Substitutions in a minibinder directed at ribosomal protein S3Ae

The target was the archaeal 30S ribosomal protein S3Ae.

Target sequence: MAKAVIQKNWYEIQAPDIFNVDSITETPAEKDSQVQGRRVKESLNEVMDDTDKYYVDVSMRVTEVEGNKAFAEIDGMECSSEFVSRMIRKRSDRFDLVHDVTTEDDREVRVKIVGGTLKKTSSATLNAVRNELEDILDEKASEQMYNEFMENIFLDKVQEDLRDKANEIYPFRELEIRKTELKE

Starting binder sequence: DDEEEIDEAFLELYLEYEQLFDELEELRDEMIEETGDKEEAKKLFYEEYDEYNEEMQARFAEIKQ

Predicted complex (target, then binder):
């Protein structure tokens, strides 16, 4: 039977270095182990300058606690459902890609892409685009540490290369990374 | 206003199909785990995905006129 005096400590959740903030929020807990694995979701605009991606949320998870500081890593990103639903209603054929990549530091990331072609096209054309985008995603992830890969997604740099390749094959109206998930 | 109601209709339909797509994604993952055949799992996943996208697009076209 545990005999404890309940003490709550305040932990300051620290943002990953790629963001323009040092601290995200504070969270109370009795001990370090209770803070481990806690999740925080923030609008991208709250943690990063020079983006107008008002529709993006960043998920983070505490992975390490030292003293009263809890260090978070990026767990993923996601476009709001409202944004995606408006993008795909514009009378283009919806394109989707779900692909797992491995970063230079051996992190496995599931990347979900949504887009729309200017006109309806064949399954063969869509699959050709998928194959080329998978190759680009594999190449870019393998050349970057996970945090660098995510930063380039937030800055639209990964998407720029994806759009360029896709449009070489078939014209797209829109193409976005709508979600990433860090796989454990 | 009218645009907000239309936005809500599209969102509701989008969320309906997203649930279905999540289930297809889980089935793909299960097939890969059970068989090890990533290429066949991807092929089947996109075949079903593309059929449901076509259905969804037809329903989107009905919402706005």
């Amino acid at each position: 039977m545990a005999k404890a005096v309940i003490q709550k400590n305040w932990y300051e959740i620290q943002a990953p270095d790629i963001f323009n903030v040092d601290s995200i929020t504070e969270t109370p807990a009795e001990k370090d182990s209770q803070v481990q694995g806690r999740r925080v979701k923030e609008s991208l605009n709250e943690v990063m300058d020079d983006t107008d991606k008002y529709y993006v949320d960043v998920s983070m998870r505490v992975t390490e606690v030292e003293g009263n500081k809890a260090f978070a890593e990026i767990d993923g990103m996601e476009c709001s459902s409202e944004f995606v639903s408006r993008m795909i209603r514009k009378r283009s054929d919806r394109f989707d890609l779900v692909h797992d990549v491995t970063t230079e530091d051996d992190r496995e990331v599931r990347v979900k892409i949504v887009g729309g072609t200017l006109k309806k096209t064949s399954s063969a054309t869509l699959n050709a685009v998928r194959n080329e985008l998978e190759d680009i995603l594999d190449e870019k992830a393998s050349e970057q540490m996970y945090n660098e890969f995510m930063e380039n997604i937030f800055l639209d740099k990964v998407q720029e290369d994806l759009r360029d390749k896709a449009n070489e094959i078939y014209p797209f109206r829109e193409l976005e990374i709508r979600k990433t998930e860090l796989k454990e | 206003d009218d645009e907000e109601e239309i936005d809500e209709a599209f969102l509701e339909l989008y969320l309906e199909y997203e649930q279905l797509f999540d289930e297809l994604e889980e089935l793909r993952d299960e097939m890969i785990e059970e068989t090890g055949d990533k290429e066949e799992a991807k092929k089947l996943f996109y075949e079903e995905y593309d059929e449901y996208n076509e259905e969804m697009q037809a329903r989107f076209a009905e919402i706005k006129q």

All complexes described here were modeled, and the binding outcomes drawn from them were predictions rather than measurements.

In silico, the binder substitutions E25Q+K42H+N53W sharply lowered affinity. Q25, in helix 1, lay against target V98 and R110 but lacked the glutamate's salt bridges to R110 and K112. In helix 2, H42 lost the salt bridge to target E134, and W53 traded a hydrogen bond to target D96 for contact with I88. These polar losses may have added up, but no single cause was isolated.

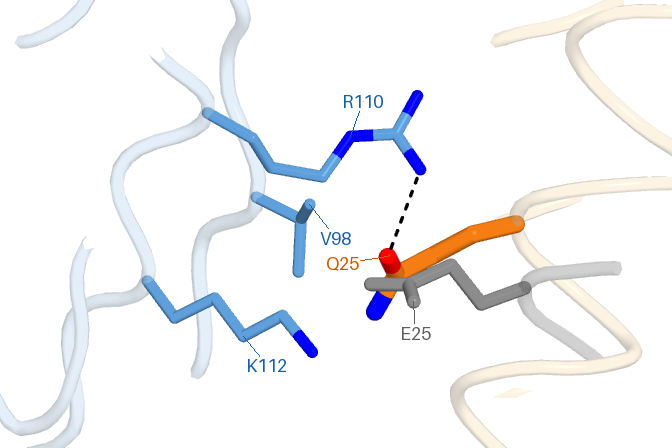
E25Q is shown with target V98, R110 and K112, with the old side chain in gray, the new one in orange and target residues in blue. Throughout, dashed lines are the polar contacts of just the one model drawn; the text counts only contacts that most of the models share.

Binding was next examined for L11W+E18D+E54D, and the prediction was a large loss relative to the parent sequence, still the starting binder. W11 touched target S81 and S85 instead of S81 and E82, and D54 gained a salt bridge to target K120. D18 still paired with target R178 but no longer with R94, so the shorter acid may have contributed to the loss.

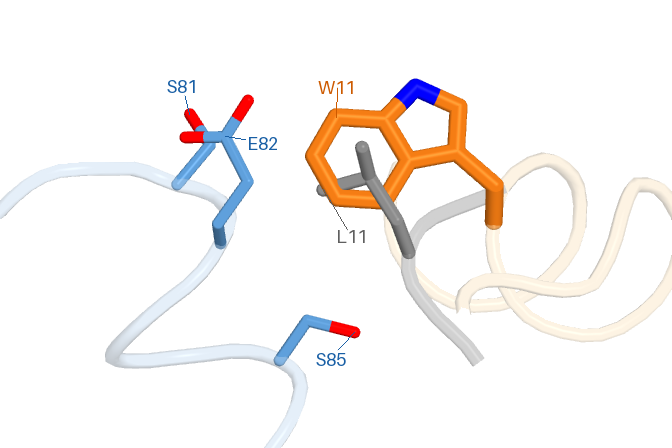
L11W is shown with target S81, E82 and S85.

With Y14F+E54D+Q57E in place, the binder was expected to bind about as well as the parent sequence. F14 retained the tyrosine's contacts with target S81, V84, S85 and I88, suggesting that this helical patch needed no hydroxyl on the ring. Binder positions 54 and 57 at most grazed the target, before or after.

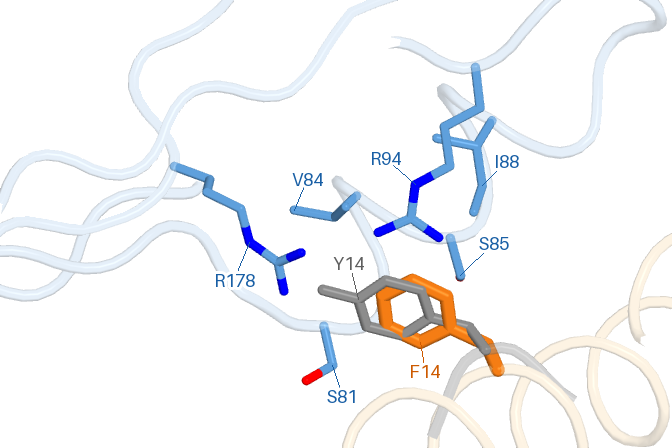
Y14F is shown with target S81, V84, S85 and I88.

Modeling indicated that Y46E greatly weakened binding. Binder Y46 had rested against target L97 and R130 and hydrogen-bonded to the V98 backbone. Glutamate kept only the R130 contact and brought a negative charge near target E134. Both the lost aromatic anchor and charge repulsion probably contributed.

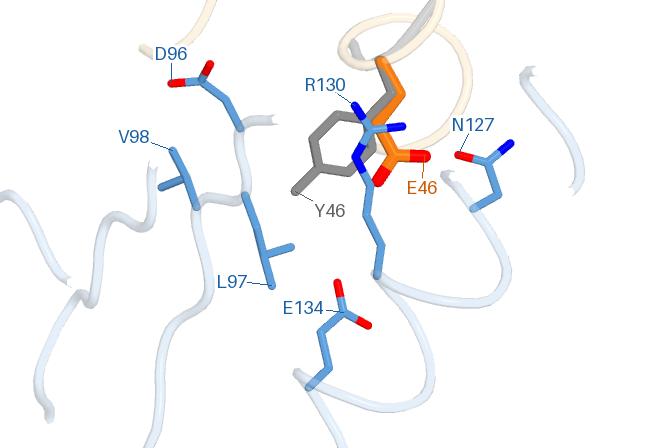
Y46E is shown with target L97, V98, R130 and E134.

For the E3Y design, the computed result was parity with the parent sequence. Neither side chain made lasting contact with the target from this position near the start of helix 1.

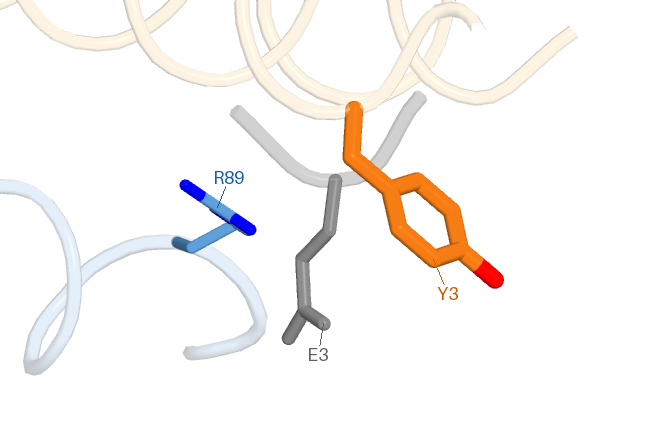
E3Y is shown with target R89.

Carrying Y14F+Y52M+N53V, the binder was predicted to bind much as before. F14 again preserved the ring's contacts, and binder position 52 stayed off the interface. V53 remained against target R94 without the asparagine's hydrogen bond to D96, so that bond appeared dispensable here.

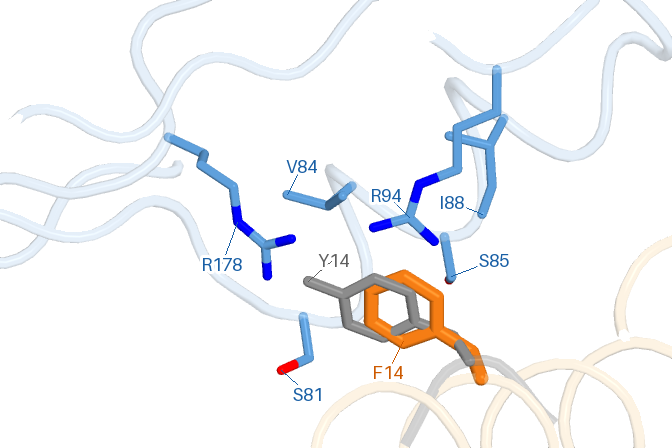
Y14F is shown among target S81, V84, S85 and I88.

In silico, D7Q+E25W+Y49N left affinity essentially unaltered. Q7 replaced a salt bridge to target R89 with hydrogen bonds to S85 and R89, while binder E3 took over the charge pairing. W25 lay against target V98 and R110 without salt bridges, and N49 kept a hydrogen bond to target D96 but not R94. Binder R28 also let go of target V98. The new contacts may have offset these losses.

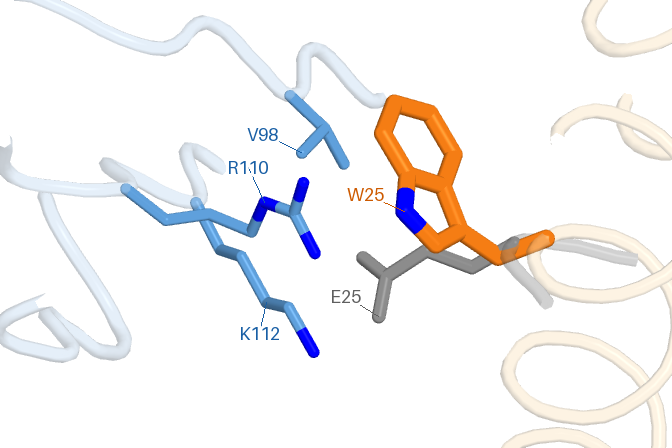
E25W is shown with target V98, R110 and K112.

When E25Q+F45I+Y46E was examined, predicted binding fell far below that of the parent sequence. The original residues had engaged the target around L97, V98 and R110, but the variant could not be placed reliably, leaving its contacts unknown. Y46E had been damaging alone and may have sufficed to explain the result.

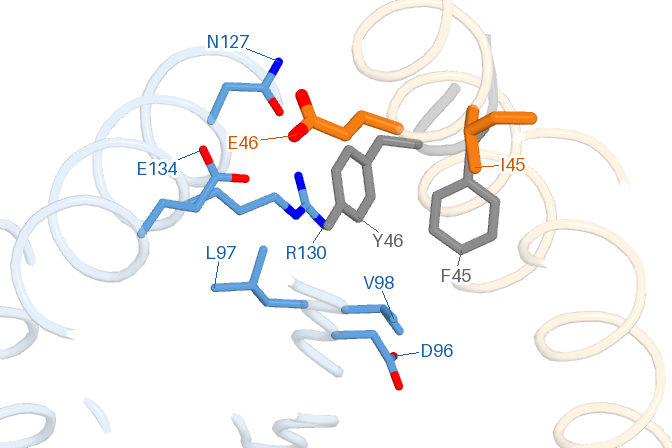
Y46E and F45I are shown with target L97, V98, R130 and E134.

With D7N+F10Y+Q57S, modeled binding stayed about the same. N7 held target R89 through a hydrogen bond instead of a salt bridge, and Y10 leaned on that arginine as phenylalanine had. S57 only brushed target S92 and R94. Target R89 thus seemed to accept a neutral polar partner.

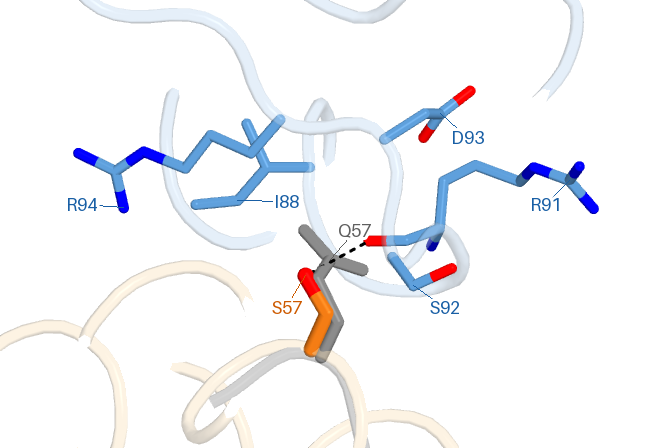
Q57S is shown with target I88, S92, D93 and R94.

The combination F10H+R28E+F60Y was computed to lower affinity severely. H10 lost contact with target R89, and E28 lost the arginine's contact and backbone hydrogen bond with target V98. Y60 added a hydrogen bond to the target I88 backbone and contact with K90. Because the link between binder R28 and target V98 had disappeared earlier without a net penalty, its loss alone was an incomplete explanation.

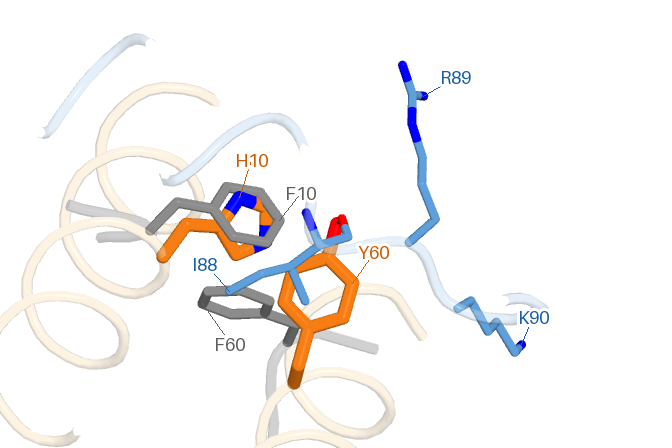
F60Y and F10H are shown with target I88, R89 and K90.

Examination of E25Q+Y46W+E54Q gave predicted binding level with the parent sequence. W46 lacked the hydrogen bond to the target V98 backbone but covered D96, L97 and R130, suggesting that aromatic bulk mattered more than the hydroxyl. Q25 again gave up its salt bridges, which argued against E25Q as the sole cause of earlier losses. Q54 made no lasting contact.

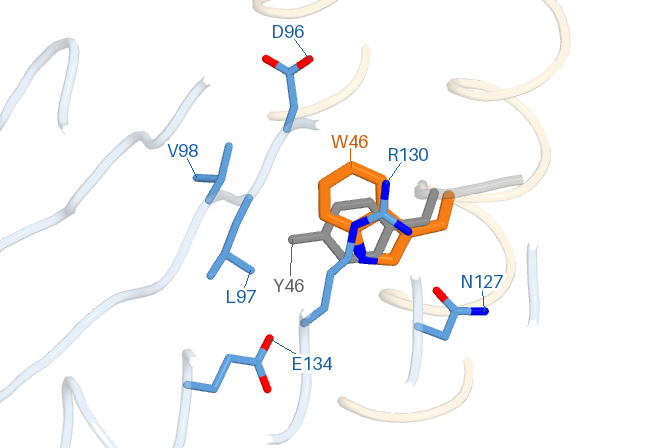
Y46W is shown with target D96, L97, V98 and R130.

With Y17F in place, the binder was expected to bind better, and this design became the parent sequence. Neither ring contacted the target steadily. Elsewhere, binder Y49 gained hydrogen bonds to the target backbone at R94 and D96, although binder D50 lost its salt bridge to target R130 and binder E18 approached the like-charged target D96. The contacts did not clearly explain the gain, which may have been indirect.

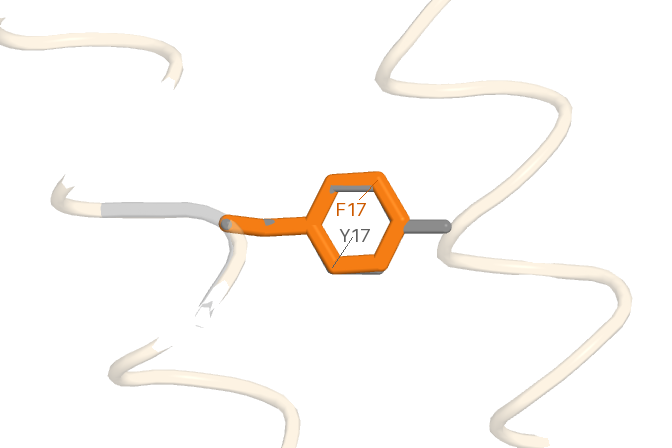
Y17F is shown with no target residue close enough to be drawn.

In silico, F10E+D29W+Y46D drastically reduced affinity and was not retained. It removed the ring beside target R89, the acid paired with target R110 and the tyrosine against target L97 and R130. No dependable binding arrangement emerged. The result was consistent with the other acidic replacements of binder Y46, although Y46D was not isolated.

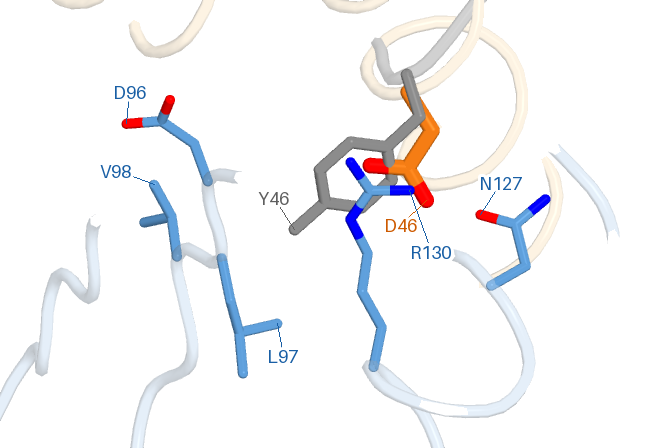
Y46D, overlaid on the earlier design's pose, is shown with target L97, V98 and R130.

For L11W+Y14F+F60K, the predicted result was a gain over the parent sequence, and all three were carried forward. W11 extended the leucine's contacts with target S81 and E82 to S85, while F14 kept target S81, V84 and S85 but left I88. K60 replaced the phenylalanine's nonpolar contact with target I88 by a hydrogen bond to its backbone. Binder F17 now reached target R94, and binder F21 shifted from R94 to D96 and V98. No substitution could be credited alone, but with L11W and E54D each tolerated in other combinations, E18D became the likeliest cause of their earlier joint loss.

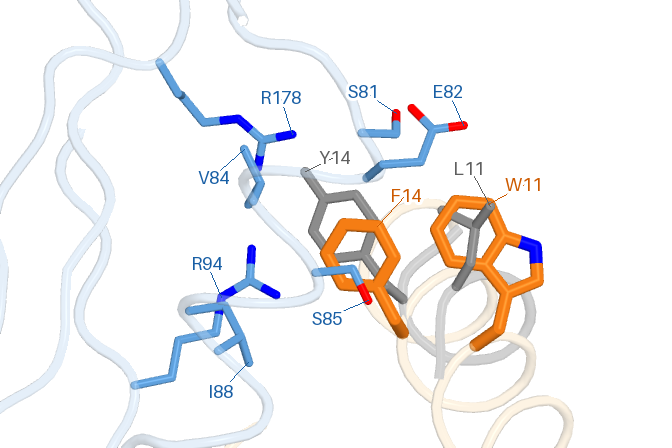
Y14F and L11W are shown with target S81, E82, V84, S85 and I88.

With D1M+M56F+K64F added, the binder was predicted to bind more tightly, and this became the parent sequence. F56 settled against target I88, which methionine had only skimmed, and F64 reached target R89, whereas lysine had made no lasting contact. Binder F10 and K60 gained contacts with target I88 and R89, respectively, and M1 remained off the interface. The new rings plausibly enclosed the isoleucine and the arginine's long side chain more fully, though neither was tested alone.

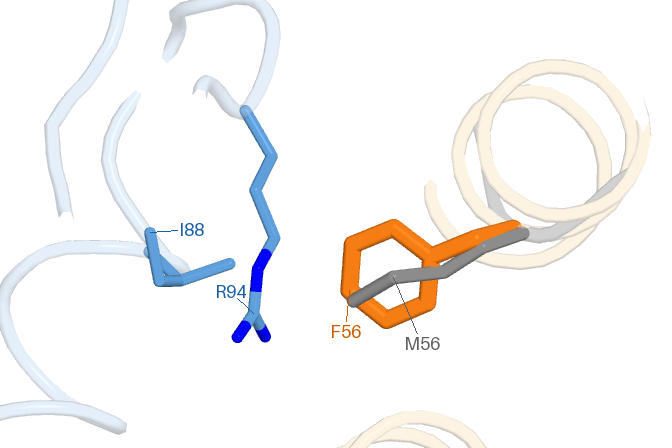
M56F is shown with target I88 and R94.

In the model, W11Q made little difference to affinity, and tryptophan was kept. Q11 exchanged the ring's contacts with target S81, E82 and S85 for a hydrogen bond to S85, while binder F14 moved from target S81 to I88. This polar patch apparently accepted either broad contact or hydrogen bonding.

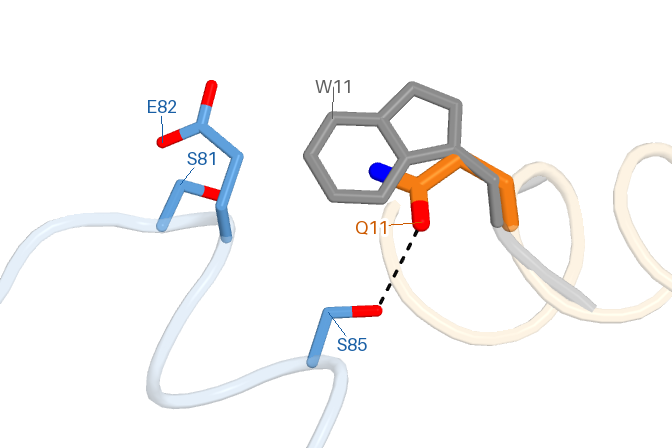
W11Q is shown with target S81, E82 and S85.

Binding was examined for K60Y, and the prediction was a loss relative to the parent sequence. By this stage, binder K60 lay along target R89 and hydrogen-bonded to the backbone of I88, K90 and S92, whereas Y60 merely rested against I88. Binder D7 and F10 also lost their contacts with target R89. A flexible amine probably suited these backbone carbonyls better than a rigid ring did.

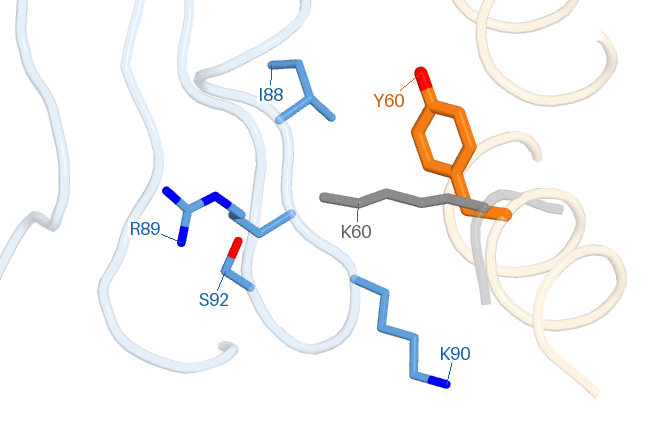
K60Y is shown with target I88, R89, K90 and S92.

The best design overall therefore carried D1M+L11W+Y14F+Y17F+M56F+F60K+K64F. It had a confidently modeled interface and was predicted to bind far better than the starting binder.

Final binder sequence: MDEEEIDEAFWELFLEFEQLFDELEELRDEMIEETGDKEEAKKLFYEEYDEYNEEFQARKAEIFQ

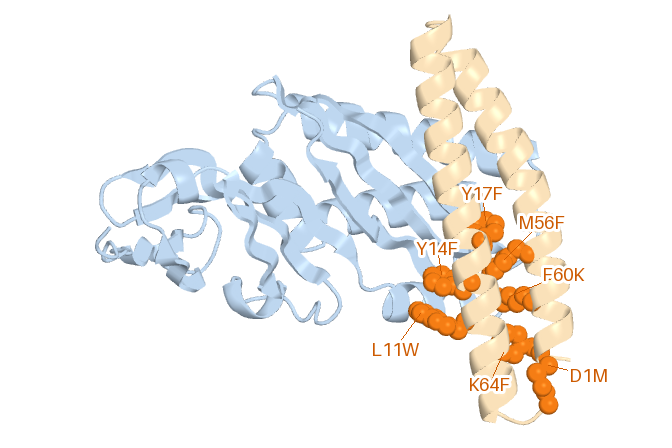
The final complex is shown with the target in pale blue, the binder in pale orange and side chains that differ from the start as orange spheres.

Taken together, the predictions favored aromatic side chains across both binder helices, interspersed with polar anchors. The clearest preferences were for tyrosine or tryptophan at binder position 46, against target L97 and R130, for lysine at 60, beside the target backbone at I88, K90 and S92, and for phenylalanine over tyrosine at 17. Evidence from combined substitutions also favored rings at binder positions 10, 56 and 64 around target I88 and R89, while either phenylalanine or tyrosine served at 14. Along the target's strands, the best design kept binder E18 paired with R94 and R178, binder F21 and Y49 against D96, and binder E25 and D29 near R110. Binder positions 3, 7, 11, 25, 54 and 57 tolerated change in at least some designs. The predictions argued most strongly against an acid at position 46, also against tyrosine in place of K60, and more tentatively against shortening E18 or placing histidine or glutamate at position 10.